Engineer: The target is a DUF6794 domain-containing protein from Paenibacillus: MRLRIDSLGGLIDYIIQNELTEKDKEFIVSIKESELIKLHFGLALYIRNNFELTDITKVPNLLKQYYDYKGIEKNSIGELFLHVDDISYDISIIIWERLRQLKA

The starting binder is a nanobody, numbered sequentially rather than by an antibody scheme: QVQLVESGGGLVQAGDSLRLSCAASGRTISDYDIGWFRQALGKEREFVAVISSSGRYAYYTDSVKGRFTISRDNAKNTVYLQMNSLKPEDTAVYYCARLRDNRFAYEDDPDSFDYWGQGTQVTVSS

A model of the two together, with the target as the first chain:
């Protein structure tokens, strides 16, 4: 069952504080910007399998905050297409950025 | 349980192309990230490529970038590795496997994968 943390910042803080070992943090920080795709197959895979990311009835505030983060405006012409792969990947990049800042 | 079976290997000349297939039986593959590894004689398995379950993301080891393309056809329950411009150093047994989905995974670590196939031999002569 996927955990429901209905806040983008809250989810990121929870993962950093409770789900990542020091070995995990060291691996993530070691990933070069040119190799960020590695996060999709590691950290992002873990995130999308263990946390609810897409069900508007379960995580409406998470999704609203994610749209704001991406700068995506809903519009009357286009459909907003969200794939759990993209959401989890973007969250993993934010975690990568924060961990590098904390180490520095 | 899922059973993965590789096929498409063979003996080819340098510069040739081959397409490997990784077919699943028993369960649908559409929920799984699938990777290819290879093992040359006397060496450890090394990561080649991985594709996400949706096909939206792929990652390649540096030595095959631009020459190999991983793809999937979830309707056929199959993942492919298109290998172009083959070199003698690509000679190996090629394995497909599922990236585990219940832990923090490292895509270049064989221990992060399961359901390994039996392998298909690719031999590239000079």
């Amino acid at each position: 069952m996927r955990l429901r943390i209905d806040s983008l910042g809250g989810l990121i803080d929870y993962i950093i504080q409770n789900e990542l070992t020091e070995k995990d943090k060291e691996f993530i920080v070691s990933i070069k910007e040119s190799e960020l795709i590695k996060l999709h197959f590691g950290l992002a895979l873990y995130i999308r399998n263990n946390f609810e990311l897409t069900d508007i009835t379960k995580v409406p505030n998470l999704l609203k905050q994610y749209y704001d983060y991406k700068g995506i405006e809903k519009n009357s012409i286009g459909e907003l297409f969200l794939h759990v792969d993209d959401i989890s990947y973007d969250i993993s990049i934010i975690i990568w950025e924060r961990l590098r800042q904390l180490k520095a | 349980q899922v059973q993965l079976v590789e096929s498409g290997g063979g003996l080819v000349q340098a510069g040739d192309s081959l397409r490997l297939s990784c077919a699943a039986s028993g369960r649908t593959i559409s929920d799984y990230d699938i990777g290819w590894f290879r093992q040359a004689l006397g060496k450890e398995r090394e990561f080649v490529a991985v594709i996400s379950s949706s096909g939206r993301y792929a990652y390649y080891t540096d030595s095959v970038k631009g020459r190999f393309t991983i793809s999937r056809d979830n309707a056929k329950n199959t993942v492919y590795l298109q290998m172009n411009s083959l070199k003698p150093e690509d000679t190996a047994v090629y394995y497909c496997a599922r990236l585990r989905d219940n832990r923090f995974a490292y895509e270049d670590d064989p221990d992060s994968f399961d359901y390994w196939g039996q392998g298909t031999q690719v031999t590239v002569s000079s």

Where does it sit?

Analyst: On a mostly helical site. All structures and outcomes here are computed predictions, not experimental findings. Binder side chains from every CDR gather around target Phe41. CDR2 reaches target Asp85 and Asp86, CDR3 covers target Asp24, Phe27 and Leu43, and Asp33 in CDR1 forms a salt bridge with target Arg48.

Engineer: Val50Phe+Tyr106Gln would impair recognition of the target. True?

Analyst: True, predicted recognition is impaired, and the start remains the running best. Binder Val50 rests on target Phe41, while Tyr106 lies against target Phe27 and hydrogen-bonds to Asp24. The variant has no reliable pose, so neither crowding at 50 nor the missing ring at 106 can be singled out.

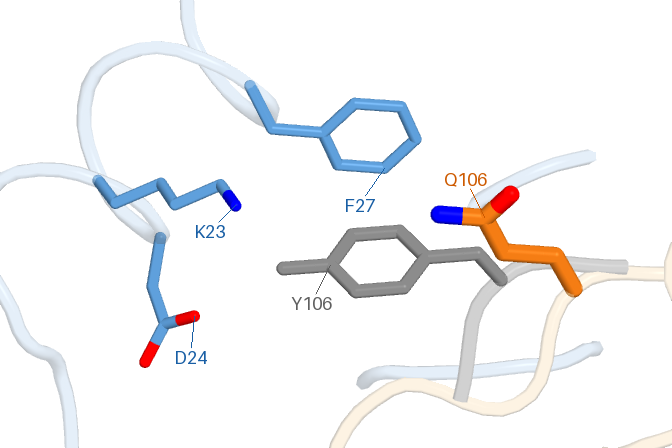
Tyr106Gln beside target Lys23, Asp24 and Phe27, with the old side chain gray, the new one orange and target residues blue. Each close-up shows one of several predicted models, with close polar atoms joined by dashes; the text counts only contacts that most of the models share.

Engineer: Does the Arg103Met variant bind more tightly than the running best?

Analyst: No, predicted binding is essentially unchanged, and the edit is dropped. Arginine only grazes target Tyr46. Methionine settles against it and target Glu19, Leu20 and Leu43, but binder Phe104 leaves target Ile28, perhaps offsetting the gain.

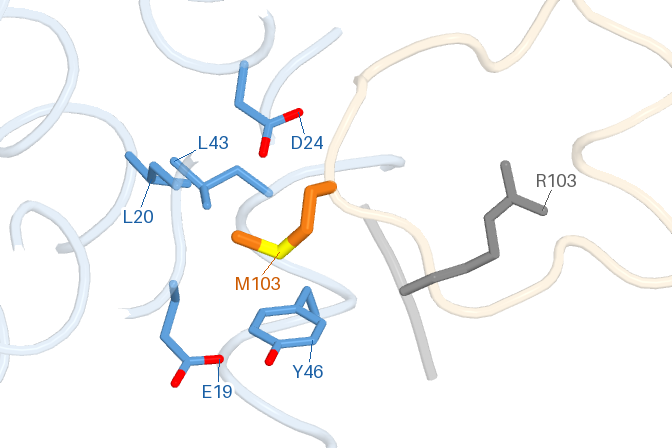
Arg103Met near target Glu19, Leu20, Leu43 and Tyr46, with the old binder laid onto the new pose.

Engineer: Does Phe104Trp make the association less stable?

Analyst: No, modelled stability is about the same, so phenylalanine stays. Both rings touch target Asp24, Phe27 and Ile28. Tryptophan adds a hydrogen bond to Asp24 but gives up target Leu43, apparently an even trade.

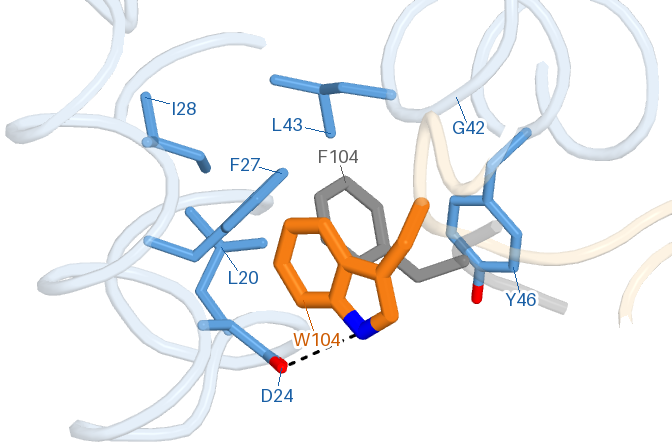
Phe104Trp among target Asp24, Phe27, Ile28 and Leu43.

Engineer: Which direction does affinity move with Leu99Tyr?

Analyst: Nowhere; predicted affinity stays put, and leucine is retained. It spans target Phe41 and Leu45, whereas tyrosine reaches only Leu45. Binder Tyr106 picks up target Lys23, with no net benefit.

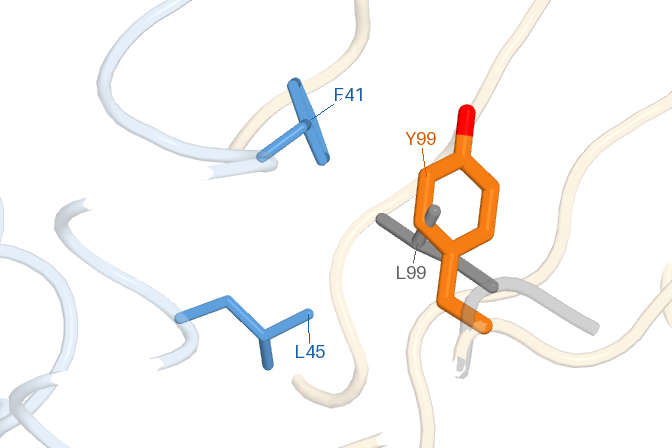
Leu99Tyr beside target Phe41 and Leu45.

Engineer: Pick the word for binding with Val50Asp+Ser54Pro+Tyr57Asp: stronger or weaker?

Analyst: Weaker, by prediction, so the design is discarded. No trustworthy pose emerges. The edits put charge where Val50 meets target Phe41, remove Ser54's ability to donate hydrogen bonds to target Asp85, and replace Tyr57's broadly packed ring with an acid near target Asp85 and Asp86. Any of these could hurt.

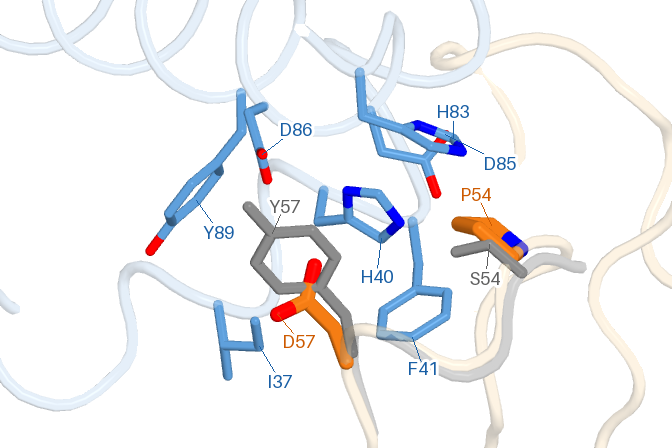
Tyr57Asp and Ser54Pro near target His40, Phe41, Asp85 and Asp86, with the variant laid onto the earlier design's pose.

Engineer: Asp101Gly would impair recognition. True?

Analyst: Not true; predicted recognition improves, making this the running best. Aspartate merely leans on target Asn49, while glycine's backbone hydrogen-bonds to target Asn49 and Asn50. Losing the side chain probably lets the loop approach more closely.

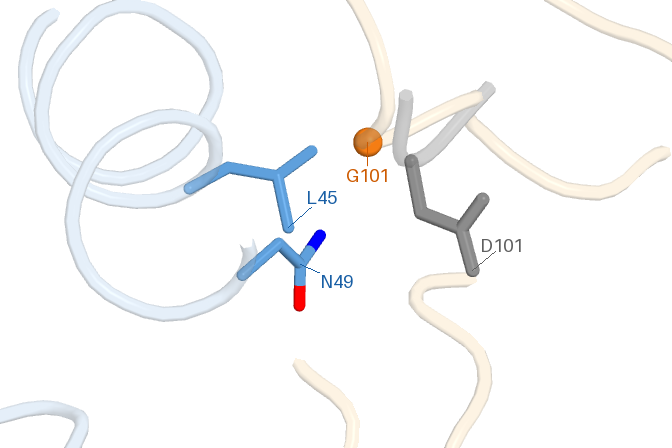
Asp101Gly beside target Leu45 and Asn49.

Engineer: Does the Tyr106Phe variant bind more tightly?

Analyst: Yes, it is predicted to, and the edit carries forward. The ring leaves target Asp24 and Phe27 for Lys38 and Phe41, with a backbone hydrogen bond to Lys38. Binder Phe104 gains a backbone bond to target Leu43 and touches Tyr46, while binder Ala105 takes over its contact with target Phe27. Binder Tyr59 loses target Lys38, and Gly101 its bond to target Asn49. Removing the hydroxyl seems to let CDR3 reseat more favorably overall.

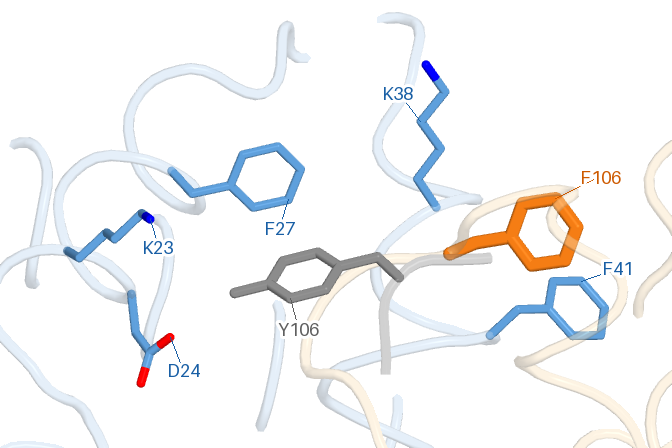
Tyr106Phe with target Asp24, Phe27, Lys38 and Phe41.

Engineer: Does Tyr57Met make the association less stable?

Analyst: Yes, far less stable in the model, so tyrosine stays. Methionine keeps target Ile37, His40 and Phe41, but loses Asp85, Tyr89 and the hydrogen bond to Asp86. Backbone bonds from binder Ser54, Phe104 and Phe106 also disappear, suggesting that the tyrosine steadies the whole interface.

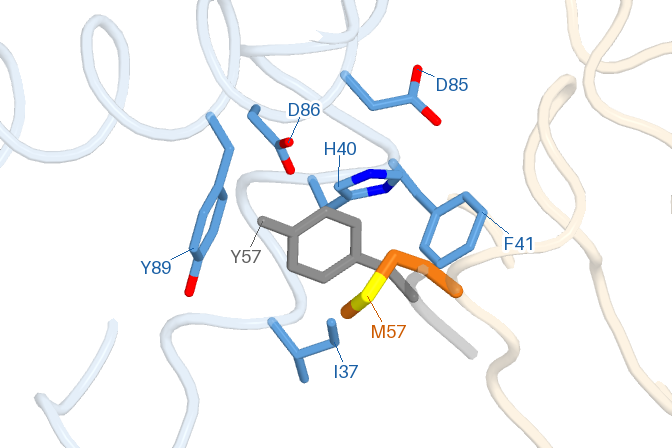
Tyr57Met among target Ile37, His40, Phe41, Asp85, Asp86 and Tyr89.

Engineer: Which way does affinity move with Phe104Ile?

Analyst: Upward, as computed, giving a new running best. Isoleucine keeps target Leu20, Asp24, Leu43 and Tyr46, preserves the backbone bond to Leu43, and adds Ile28. A branched aliphatic chain may fit this largely hydrophobic patch better than a flat ring. Elsewhere, binder Asp33 gains target Leu45, and Phe106 lets go of target Lys38.

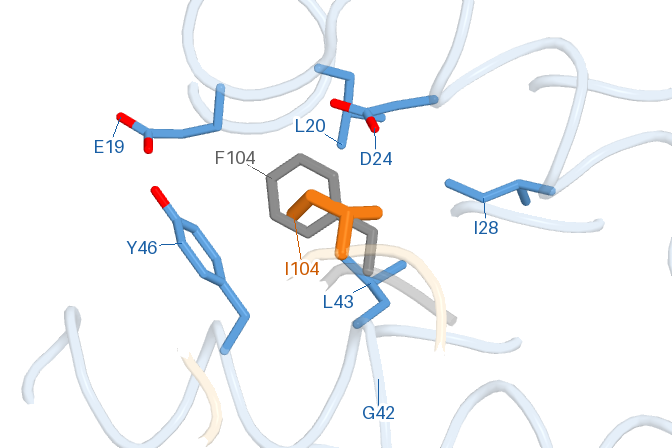
Phe104Ile among target Leu20, Asp24, Ile28, Leu43 and Tyr46.

Engineer: Stronger or weaker binding with Ser54Glu?

Analyst: Weaker in the prediction, so serine remains. It touches target His83 and hydrogen-bonds to Asp85 through both backbone and hydroxyl. Glutamate keeps the backbone bond but loses the side-chain bond and His83. An acid probably suits that aspartate poorly.

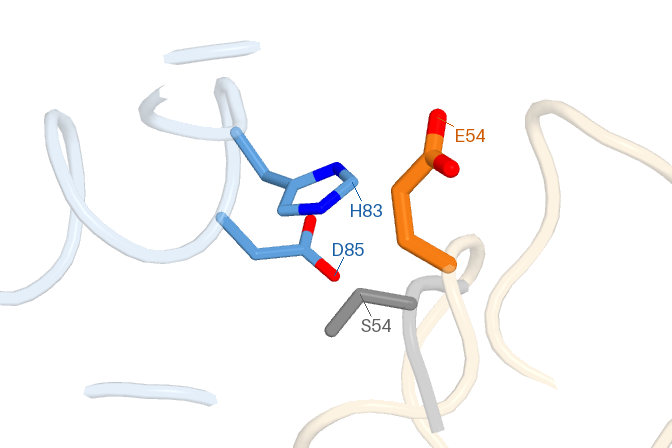
Ser54Glu beside target His83 and Asp85.

Engineer: Tyr59Phe+Ala105Asp would impair recognition. True?

Analyst: Not true; predicted recognition holds steady, and neither edit is kept. Either ring at 59 lies against target Ile37 and Phe41, and aspartate at 105 touches target Phe27 just as alanine does.

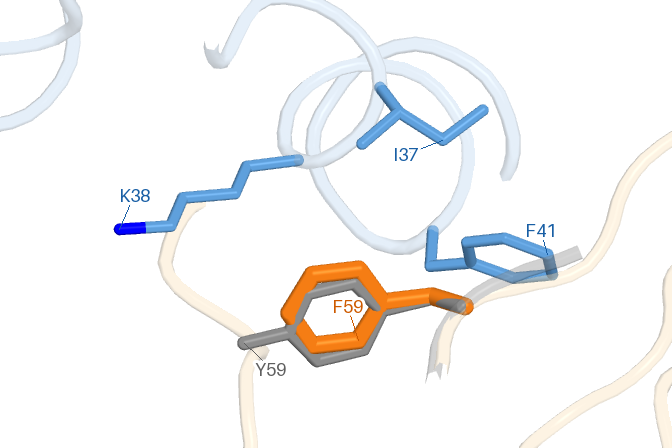
Tyr59Phe beside target Ile37, Lys38 and Phe41.

Engineer: Does Ser53Glu+Arg100Val bind more tightly than the running best?

Analyst: Yes, modelled binding is tighter, and both edits carry forward. Ser53 hydrogen-bonds to target Asp85; glutamate instead forms a salt bridge with target Arg48 and touches His83. Arg100 only skims target Leu45 and Asn49, while valine's backbone bonds to Asn49. Both changes plausibly help, but their shares cannot be separated.

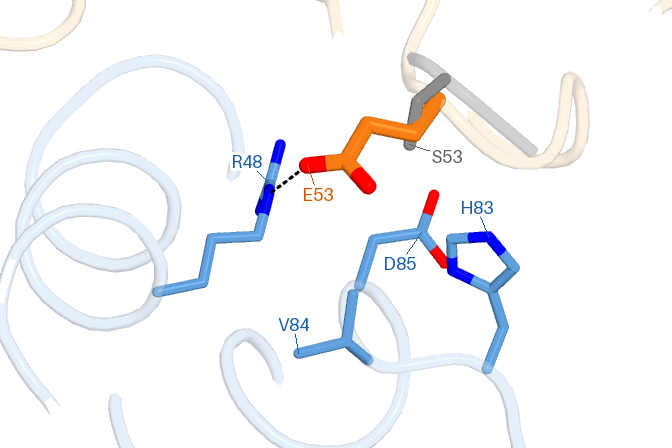
Ser53Glu near target Arg48, His83 and Asp85.

Engineer: Does Tyr59Phe alone make the association less stable?

Analyst: No, computed stability is about the same, and tyrosine stays. Contact with target Ile37 and Phe41 persists, so the hydroxyl appears dispensable.

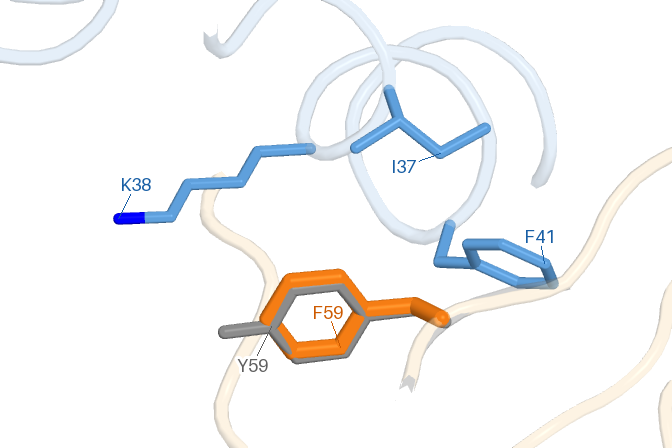
Tyr59Phe with target Ile37, Lys38 and Phe41.

Engineer: Where does affinity go with Ala105Val?

Analyst: Nowhere, according to the prediction, so alanine is retained. Valine meets the same target Phe27, and its extra bulk finds no new partner.

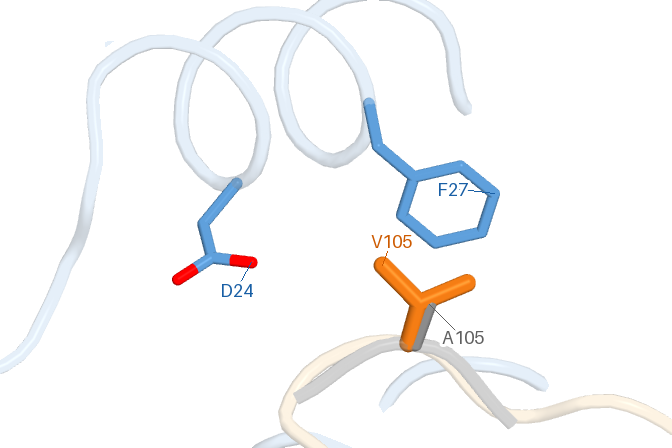
Ala105Val beside target Asp24 and Phe27.

Engineer: Stronger or weaker binding with Tyr57Phe+Leu99Val+Phe106His?

Analyst: Much weaker, the model predicts, and the running best stands. Phe57 lacks tyrosine's hydrogen bond to target Asp86 and its contact with Tyr89. Valine at 99 keeps target Leu45 but loses Phe41. Histidine at 106 leaves target Phe41 for Phe27 and a hydrogen bond to Asp24. Binder Glu53 also loses its salt bridge. The change at 57 echoes the methionine design, but no edit is isolated here.

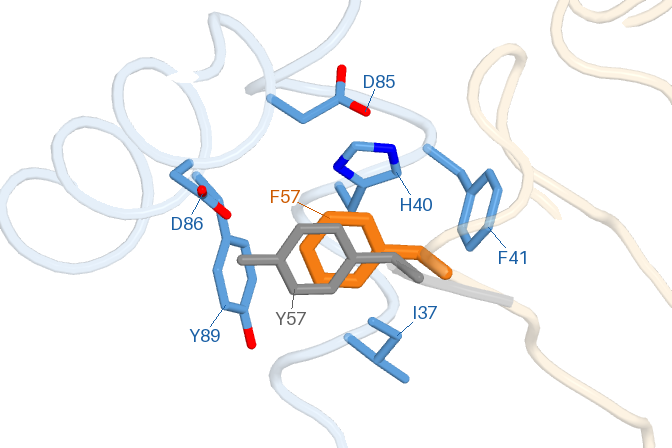
Tyr57Phe among target Ile37, His40, Phe41, Asp85, Asp86 and Tyr89.

Engineer: Asp33Ser+Asn102Asp+Asp108Gln would impair recognition. True?

Analyst: Not true; recognition is predicted to improve, and this becomes the running best. Serine gives up the salt bridge to target Arg48 and most contact with Phe41 and Leu45. Position 102 still only brushes target Tyr46, and 108 has no lasting contact before or after. Binder Tyr59 and Phe106 regain target Lys38, but Glu53 sits close to the like-charged target Asp85. These contacts do not clearly explain the gain.

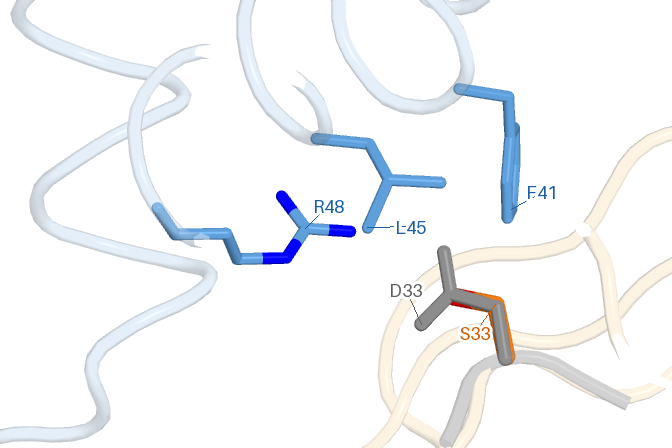
Asp33Ser near target Phe41, Leu45 and Arg48.

Engineer: Does the Gly101Ile variant bind more tightly?

Analyst: No, predicted binding is weaker, so glycine stays. Isoleucine presses against target Leu45 and Asn49, but the backbone bonds from binder positions 100 and 101 to Asn49 vanish. The added packing seems not to repay that loss.

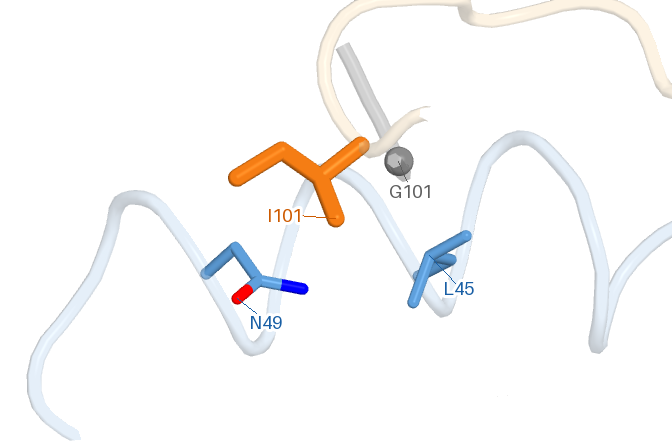
Gly101Ile beside target Leu45 and Asn49.

Engineer: Does Gly101Tyr+Ala105Leu make the association less stable?

Analyst: Yes, modelled stability falls, and both edits are dropped. Tyrosine likewise swaps those backbone bonds for contact with target Leu45 and Asn49, while leucine keeps alanine's partner, target Phe27. Binder Glu53 loses its backbone bond to target Asp85, and Ile104 slips off target Ile28. The resemblance to Gly101Ile points toward position 101, without clearing 105.

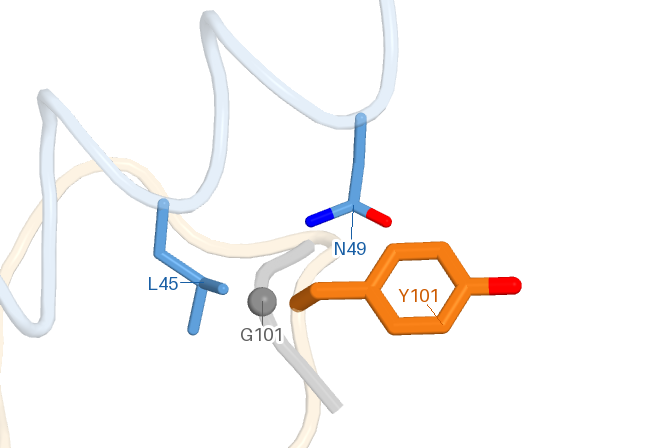
Gly101Tyr beside target Leu45 and Asn49.

Engineer: Which direction does affinity move with Ser54Arg+Leu99Ser+Gly101Asp?

Analyst: Downward, as predicted by the model, so none is kept. Arginine replaces serine's hydrogen bonds to target Asp85 with a salt bridge, but lies near the positive target Arg48. Serine at 99 abandons target Phe41 and Leu45, and aspartate at 101 loses target Asn49. Binder Arg56 also pairs with target Asp85, yet the new salt bridges apparently cannot cover the combined losses.

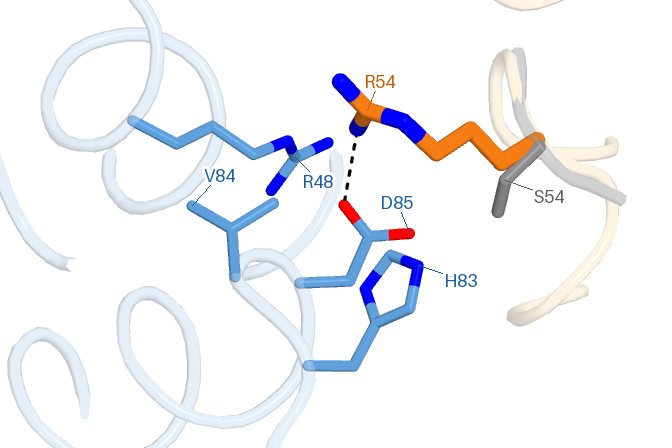
Ser54Arg near target Arg48, His83 and Asp85, with the old binder laid onto the new pose.

Engineer: Which design is best overall?

Analyst: The one carrying Asp33Ser+Ser53Glu+Arg100Val+Asp101Gly+Asn102Asp+Phe104Ile+Tyr106Phe+Asp108Gln. It is predicted to bind far better than the start, with a confidently modelled interface.

Its sequence is: QVQLVESGGGLVQAGDSLRLSCAASGRTISDYSIGWFRQALGKEREFVAVISESGRYAYYTDSVKGRFTISRDNAKNTVYLQMNSLKPEDTAVYYCARLVGDRIAFEQDPDSFDYWGQGTQVTVSS

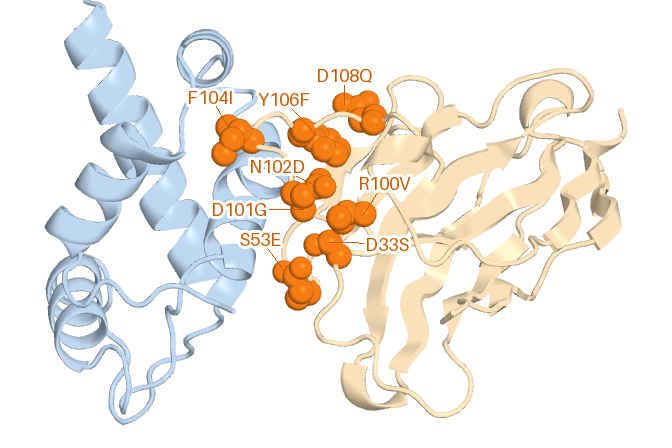
The whole final complex, with the target pale blue, the binder pale orange and side chains that differ from the start as orange spheres.

Engineer: What does this target want from a binder?

Analyst: In CDR2, the predictions favor tyrosine at 57, with its ring against target Ile37, His40 and Tyr89 and a hydrogen bond to Asp86. They favor serine at 54 for target Asp85. Glutamate at 53 pairs with target Arg48, though its benefit appears only together with Val100.

In CDR3, they favor glycine at 101, letting the backbone reach target Asn49, isoleucine at 104 against target Leu20, Ile28, Leu43 and Tyr46, and phenylalanine at 106. That ring joins binder Val50, Tyr59 and Leu99 around target Phe41. Positions 59, 103 and 105 tolerate the substitutions seen, without predicted gain.

The predictions argue against replacing Tyr57, placing an acid at 54, or adding a side chain at 101, particularly where extra packing costs backbone hydrogen bonds.